The nanobody in this design covers a face of the DUF7668 domain-containing protein from an unclassified Pseudoxanthomonas. The surface is built mostly of beta strands, with a hydrophobic middle and charged side chains around it.

Target sequence: MTQPDDIVPVQRNEDREQVVPSAWRPTIAAIVAAFRDGDFALERGIADVSLRASIDGAWLSDNVAAYGGTLDTLPPETWWTSVYVWMGEWWEVLVDLFTVEEGRSDLVLFLRVRERASKYEFEVTSLHVP

Starting nanobody: QVQLVESGGGVVQPGRSLRLSCAASGSTDSILFMGWYRQAPGKQRELVASIRVSIGDPNYADSVKGRFTISRDNSKNTMYLQMNSLKPEDTAVYYCYAYVYNPNGSRRGRLYKYWGQGTQVTVSS

Structure prediction before any mutation:
Amino acid sequence: MTQPDDIVPVQRNEDREQVVPSAWRPTIAAIVAAFRDGDFALERGIADVSLRASIDGAWLSDNVAAYGGTLDTLPPETWWTSVYVWMGEWWEVLVDLFTVEEGRSDLVLFLRVRERASKYEFEVTSLHVP
Amino acid sequence: QVQLVESGGGVVQPGRSLRLSCAASGSTDSILFMGWYRQAPGKQRELVASIRVSIGDPNYADSVKGRFTISRDNSKNTMYLQMNSLKPEDTAVYYCYAYVYNPNGSRRGRLYKYWGQGTQVTVSS
């Protein structure tokens, strides 16, 4: 169990998946909250977050509808199973999603994260059952 | 277990093209990402390209963007790297890799990374 004052740092580990860094968790939670509210295109805007150019909100919404159920806000439990890996110029992040009906679902939010200058940029790349 | 076998390396002149192949076998249904890294003598291994297998979504290191194209033939479980406009600085051993997803794993067992043995690409006049 993580101690109350523990911070999970950002690391560039090419060899294994690791626990999602503490610094990214508020932004990821905001993305899921936007999707829960029906804003799959992120039209209201979240700082440093975009959709990958090859996808759109309708496609993401359709994937959730095809799965079934109602997306829930991210509970703390997601951080016990969600992971990220360093790819060499970006990170791939896999976030386990929750539904009201199931709790932990089979749906995973896929993000690509890049470090630019002094900031992290988040790109939503998919939402599906892998 | 996943096994990866690279092929297609060789010696070519600058400006020419090569196509690398990576054949995957074993438990291939759970592969999430495949791609290529390269390592030149005396240098650290560096990313070349990655592809998200389920949706065919490629991504590239800045040094190869616009020159290299990664693709996959799902019917043969084979990934390709088309390398155009080759330069002497592209000389390296190219390694295929794959990340395999485990839906039942904990945070230390969700992804497994596998490597091929590497194939040599030499670009020289």

At the start, binder L32, F33, Y97, Y99 and Y101 cover a patch formed by target V85, M87, L94 and F110. The binder's CDR2 loop faces an arginine-rich edge, while CDR3 reaches acidic target residues E14, E17 and D96. Numbering is sequential along each chain and follows no antibody scheme.

Every structure and outcome here reflects a model's prediction, and none comes from an experiment. Each variant mutates the parent, meaning the best binder so far, and is compared with it.

## Variant 1

F33M changes a CDR1 ring that rests on target E92 and L94. S50P and S106L replace serines that only graze the target, at M87 and W90 and at E17, respectively.

The modelled interface deteriorates. M33 keeps target E92 but loses L94, and P50 meets target W90 while nearby CDR2 contacts disappear. Either the missing ring or a proline-distorted backbone could be responsible.

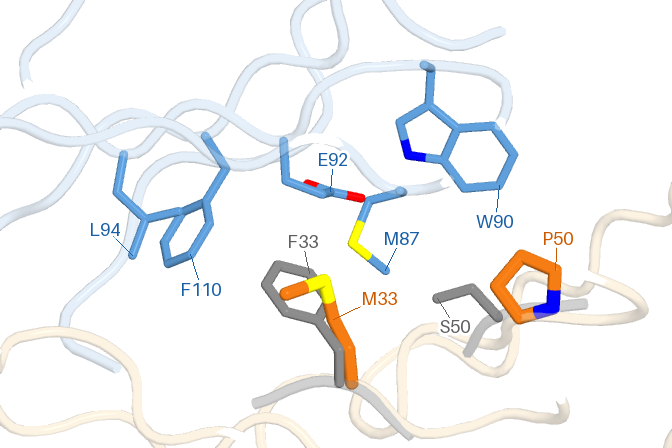
F33M and S50P near target M87, W90, E92 and L94, with old side chains gray, new ones orange and target residues blue. Each close-up shows one of several predicted models, with close polar atoms joined by dashes; only those that persist from model to model count as bonds in the text.

## Variant 2

Y99G, Y101W and K113H all fall in CDR3. Y99 covers target V85 and M87, Y101 lies on target L94 and P130, and both Y99 and K113 hydrogen-bond to the backbone of target E14.

The prediction is essentially unchanged, so the parent stays. G99 has no stable contact, but W101 adds target V108 and H113 engages target R16 and E17. These additions may offset the lost tyrosine.

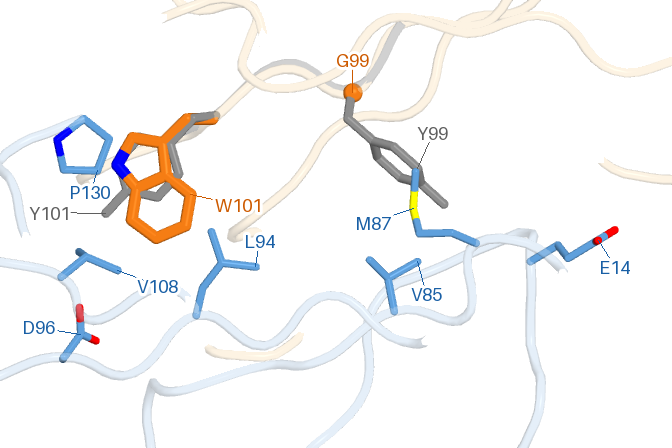
Y101W and Y99G beside target V85, M87, L94, V108 and P130.

## Variant 3

S54F replaces a CDR2 serine hydrogen-bonded to target H128. G109D adds a side chain where the CDR3 backbone bonds to target E17.

The variant outperforms the parent in silico, and both mutations carry forward. F54 lies against target W59 and H128, while D109 simply keeps the backbone bond. Aromatic packing looks the likelier source of the gain, though neither change is tested alone.

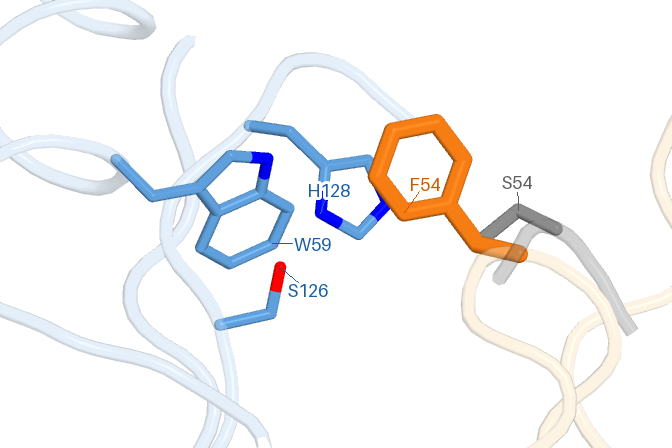
S54F with target W59, S126 and H128.

## Variant 4

R107N and R110Y remove two CDR3 arginines. R107 touches target V19. R110 forms a salt bridge with target D96, rests on V83, and hydrogen-bonds to E17 and the T81 backbone.

The predicted loss is large. N107 holds no lasting contact, and Y110 hydrogen-bonds to target D96 and R104 but cannot form a salt bridge. Losing positive charge beside this acidic region is a plausible cause.

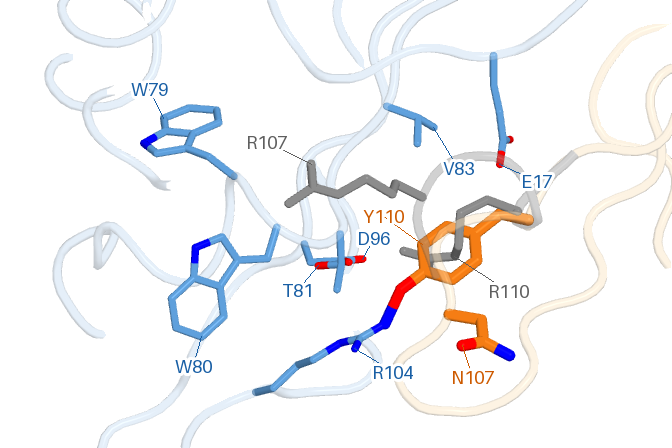
R110Y and R107N near target E17, T81, D96 and R104.

## Variant 5

F33H puts a more polar ring at the position covering target E92 and L94, and R107Y replaces the arginine on target V19.

Together they are predicted to weaken binding. H33 shifts to target M87, Y107 only skims the surface, and the binder framework loses contacts along target M87 to E89. Histidine may be a poor cover for the hydrophobic patch.

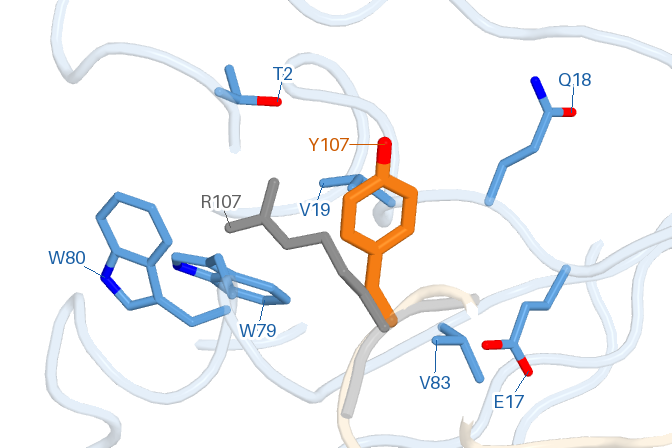
R107Y beside target E17, V19, W80 and V83.

## Variant 6

R52A removes a CDR2 arginine that pairs with target E92 and bonds to T125, but sits near the positive target R112. In CDR3, P103V changes a proline just reaching target R104, and D109L an aspartate whose backbone bonds to target E17.

The modelled interface improves, making this the new parent. A52 and V103 make little contact, L109 leans on target E17, and binder I55 and L111 gain packing on target T125 and V85, respectively. Relief of charge repulsion at binder positions 52 and 109 may contribute.

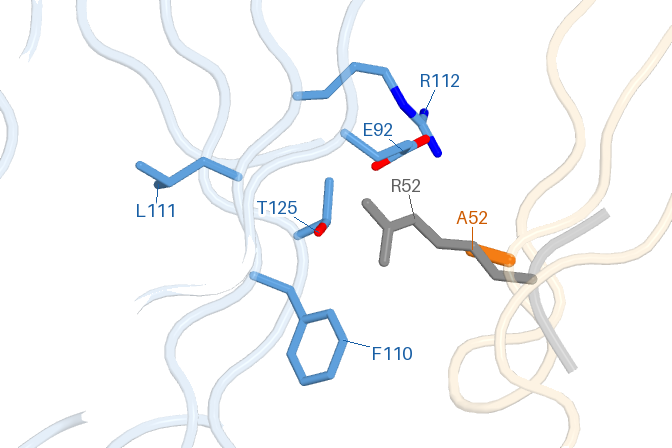
R52A with target E92, R112 and T125.

## Variant 7

F54L replaces the ring on target W59 and H128. N59K changes a CDR2 asparagine touching target W90, R112 and R114, and R110K alters the partner of target D96.

This variant underperforms badly in silico. It has no reliable placement on the target, so there are no new contacts to read. A lysine among the target's arginines is a reasonable suspect, as is losing the F54 ring.

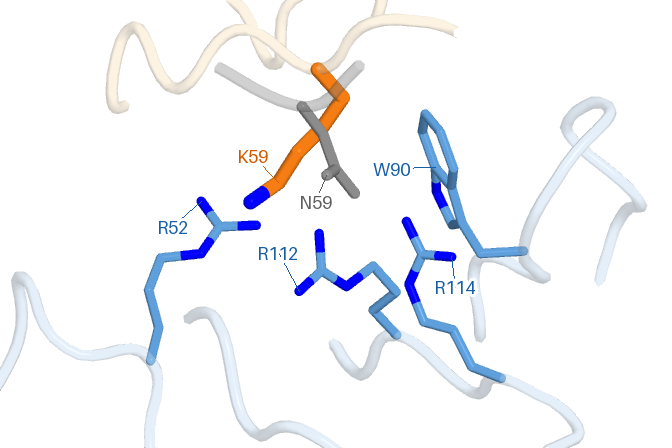
N59K among target R52, W90, R112 and R114.

## Variant 8

D57R reverses a CDR2 charge paired with target R52 and R112. L109M changes the leucine on target E17, and L111F enlarges the one on target V85 and L94.

Predicted binding weakens sharply, and the bound arrangement becomes uncertain. Repulsion between R57 and the target's arginines could explain it, perhaps with crowding from F111.

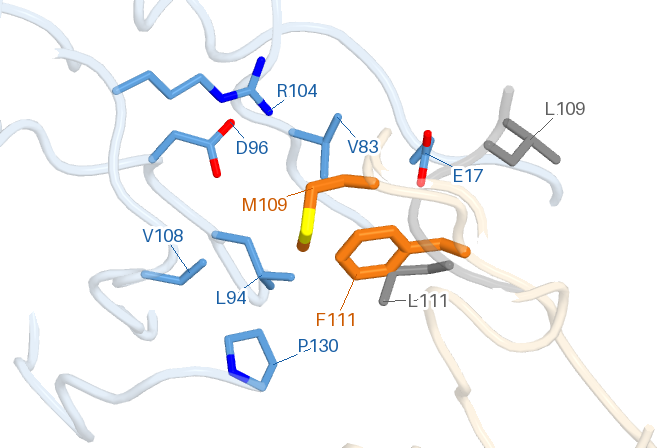
L111F and L109M laid onto the parent's pose, near target E17, V83 and L94.

## Variant 9

D57G and R110L remove salt bridges on opposite sides of the site, to target R52 and R112 and to target D96. Y99D replaces the ring over target V85 and M87.

The result is a large predicted loss, with no trustworthy model of the complex. Giving up both sets of charge pairs while putting an acid on the hydrophobic patch is probably too much at once.

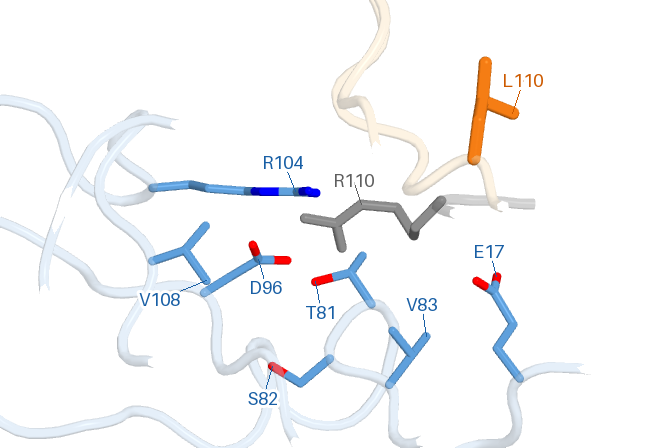
R110L overlaid on the parent's pose, with target E17, T81, V83 and D96.

## Variant 10

Y97D and Y101R put charges where tyrosines cover target M87, L94 and P130. R110K shortens the side chain paired with target D96.

The modelled interface deteriorates. D97 loses target M87, R101 keeps only target P130, and K110 merely brushes target E17. Stripping aromatic cover from the hydrophobic patch may loosen CDR3 as a whole.

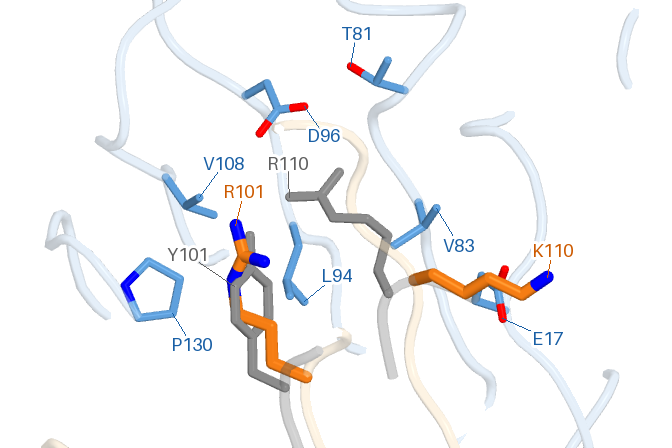
R110K and Y101R near target E17, L94, D96 and P130.

## Variant 11

N59Y replaces the asparagine beside target W90, R112 and R114. Y99F trims the hydroxyl from the ring on target V85 and M87, and L111F enlarges the leucine on target V85 and L94.

In silico, the variant falls far behind the parent. Both phenylalanines keep those packing partners, but Y59 leaves the arginines, F111 loses its backbone bond to target E17, and CDR1 loses target L94 and F110. Added bulk may be prying the surfaces apart.

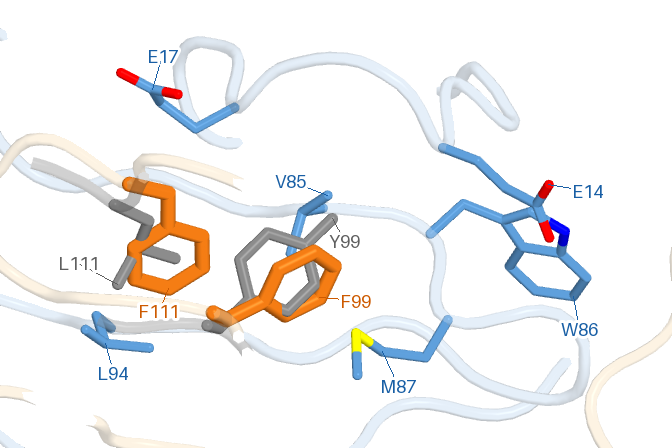
L111F and Y99F beside target E17, V85, M87 and L94.

## Variant 12

F33R and Y99D swap two central rings for charges. The first rests on target E92 and L94, the second on target V85 and M87.

Binding is predicted to weaken greatly, and no dependable binding mode emerges. Burying charged groups against hydrophobic side chains is the likely cost.

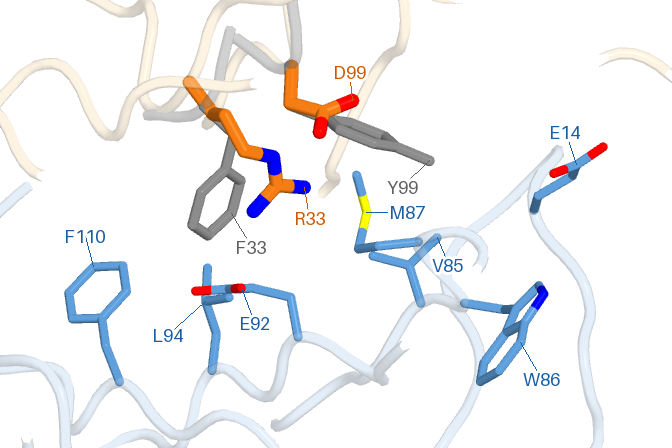
F33R and Y99D with target V85, M87, E92 and L94.

## Variant 13

A52R restores arginine where alanine scarcely reaches target R112. N59D makes the neighbor of target W90, R112 and R114 acidic, and R110K again changes the partner of target D96.

This is a predicted gain, and all three mutations carry forward. D59 forms salt bridges with target R52 and R112, binder R52 regains target E92, and K110 keeps the bridge to target D96. The new acid may make binder R52 easier to accommodate on this positive edge, although the effects cannot be separated.

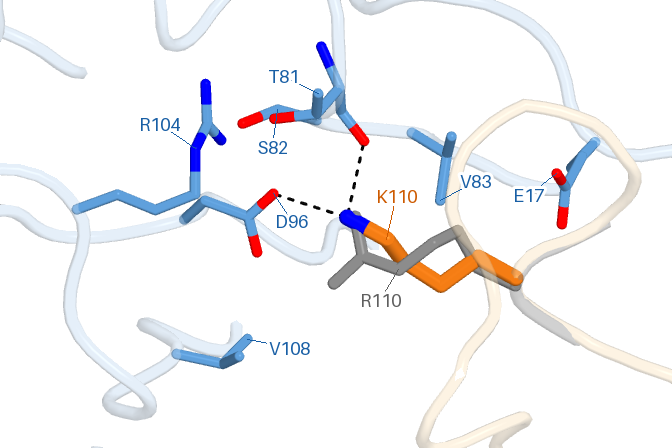
R110K with target E17, T81, V83 and D96.

## Variant 14

F33W, R52K and F54Y each keep the side chain's general character. The old residues contact target E92 and L94; E92, R112 and T125; and W59 and H128, respectively.

The variant comes out about level in silico, and the parent stays. W33 adds target V85 and M87, K52 keeps the salt bridge, and Y54 keeps its partners. Binder L111 loses its packing, so the larger tryptophan may just redistribute contact.

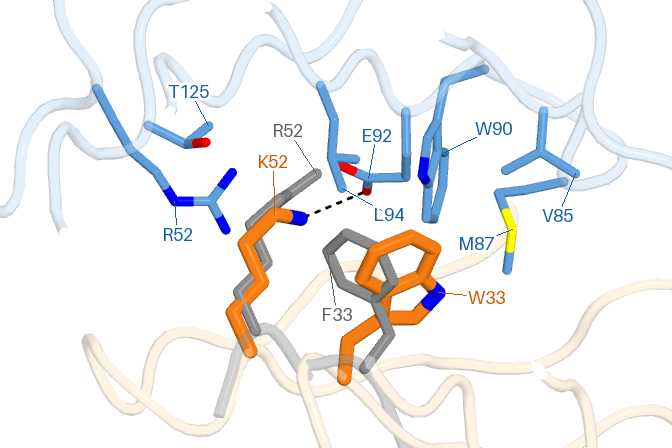
R52K and F33W near target V85, M87, E92, L94 and T125.

## Variant 15

F54E replaces the ring on target W59 and H128. P58E changes a CDR2 proline whose backbone bonds to target R52, and Y97I shrinks a side chain on target M87.

The modelled interface deteriorates severely. E54 hydrogen-bonds to target H128 but leaves W59, and neither E58 nor I97 holds a stable contact. Lost aromatic packing and a more flexible CDR2 are both plausible causes.

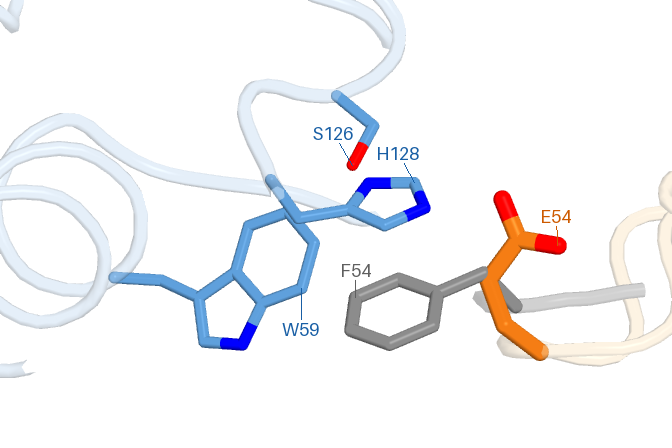
F54E beside target W59, S126 and H128.

## Variant 16

R52V removes the binder's partner for target E92. D59E lengthens the acid paired with target R52 and R112.

The pair underperforms in silico. V52 hardly reaches the target, while E59 bridges target R52 and R114. Since alanine at binder position 52 was part of an earlier predicted gain, the missing arginine may matter mainly alongside an acid at 59, or glutamate may fit less well.

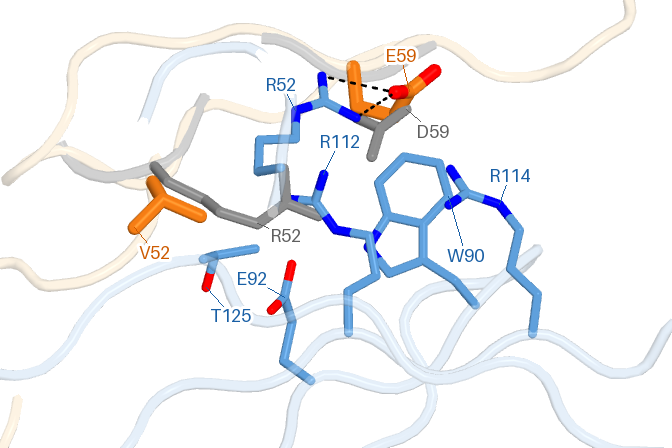
D59E and R52V among target R52, E92, R112 and R114.

## Variant 17

F33N replaces the ring on target E92 and L94, D57H removes an acid paired with target R52, and Y101W enlarges the ring on target L94 and P130.

A large predicted loss follows, and the binder cannot be placed with confidence. Y101W appeared in a neutral variant earlier, which tentatively points to N33 or H57.

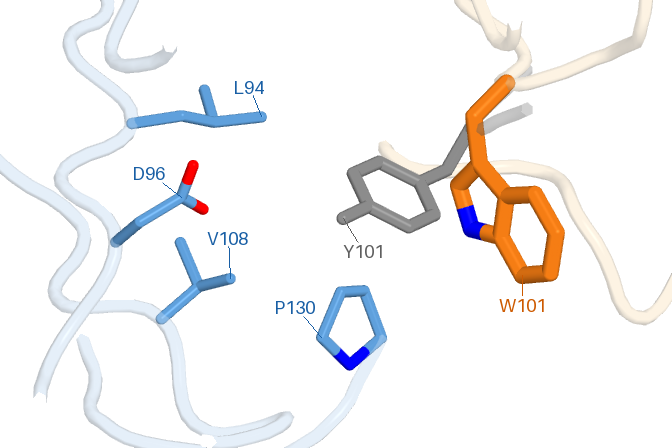
Y101W laid onto the parent's pose, near target L94, V108 and P130.

## Variant 18

F33Y adds a hydroxyl to the ring on target E92 and L94, and Y101W again replaces the tyrosine on target L94 and P130.

The combination is predicted to weaken binding greatly. Y33 keeps its packing and gains a hydrogen bond to target E92, but W101 loses target L94, and binder L109 and K110 lose contacts with target E17. CDR3 may have shifted, though these changes do not fully explain so large a drop.

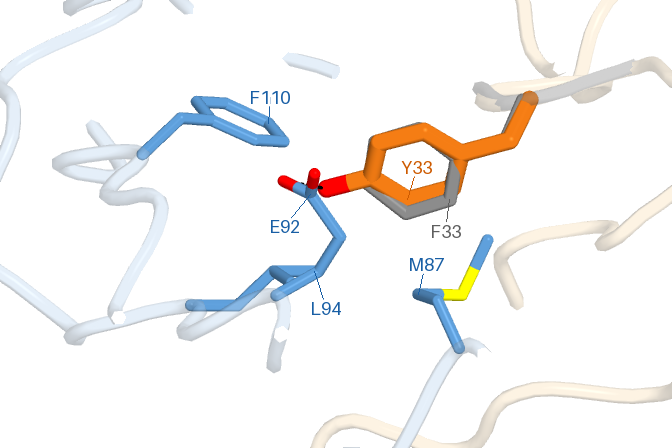
F33Y with target M87, E92, L94 and F110.

## The final design

Variant 13 is the best overall and far outperforms the starting nanobody in silico, with a confidently modelled interface. Its net mutations are S54F, N59D, P103V, G109L and R110K.

Final sequence: QVQLVESGGGVVQPGRSLRLSCAASGSTDSILFMGWYRQAPGKQRELVASIRVFIGDPDYADSVKGRFTISRDNSKNTMYLQMNSLKPEDTAVYYCYAYVYNVNGSRRLKLYKYWGQGTQVTVSS

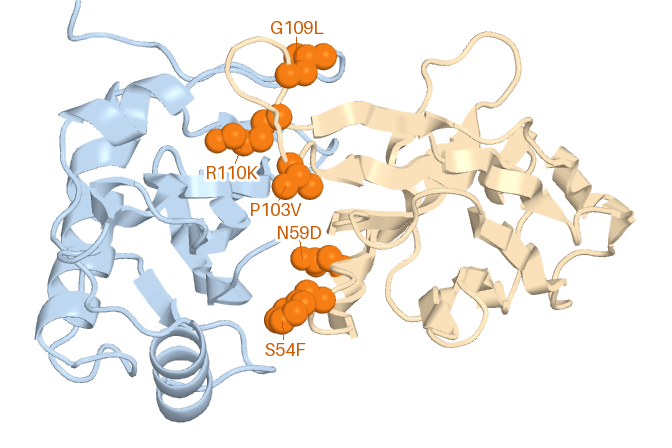
The final complex, with the target pale blue, the binder pale orange and side chains that differ from the start as orange spheres.

## What this target wants

The predictions favor uncharged, largely hydrophobic cover over target V85, M87 and L94, supplied by binder F33, Y97, Y99, Y101 and L111. Binder framework residues Y37 and L47 hold the adjoining target loop, and an aromatic ring at binder position 54 suits target W59 and H128.

At the edges, the predictions favor complementary charges. Binder D57 and D59 face the target's arginines, and lysine or arginine at binder position 110 meets target D96. A positive residue at binder position 52 can pair with target E92, though it is not always needed.

Because the mutations came in groups, the warnings are inferences. The models disfavor charges on the hydrophobic middle, positive residues at binder positions 57 and 59, a neutral residue at 110 and extra bulk at 111. Binder F33 deserves particular care, since every variant replacing it shows a predicted loss except the one with tryptophan.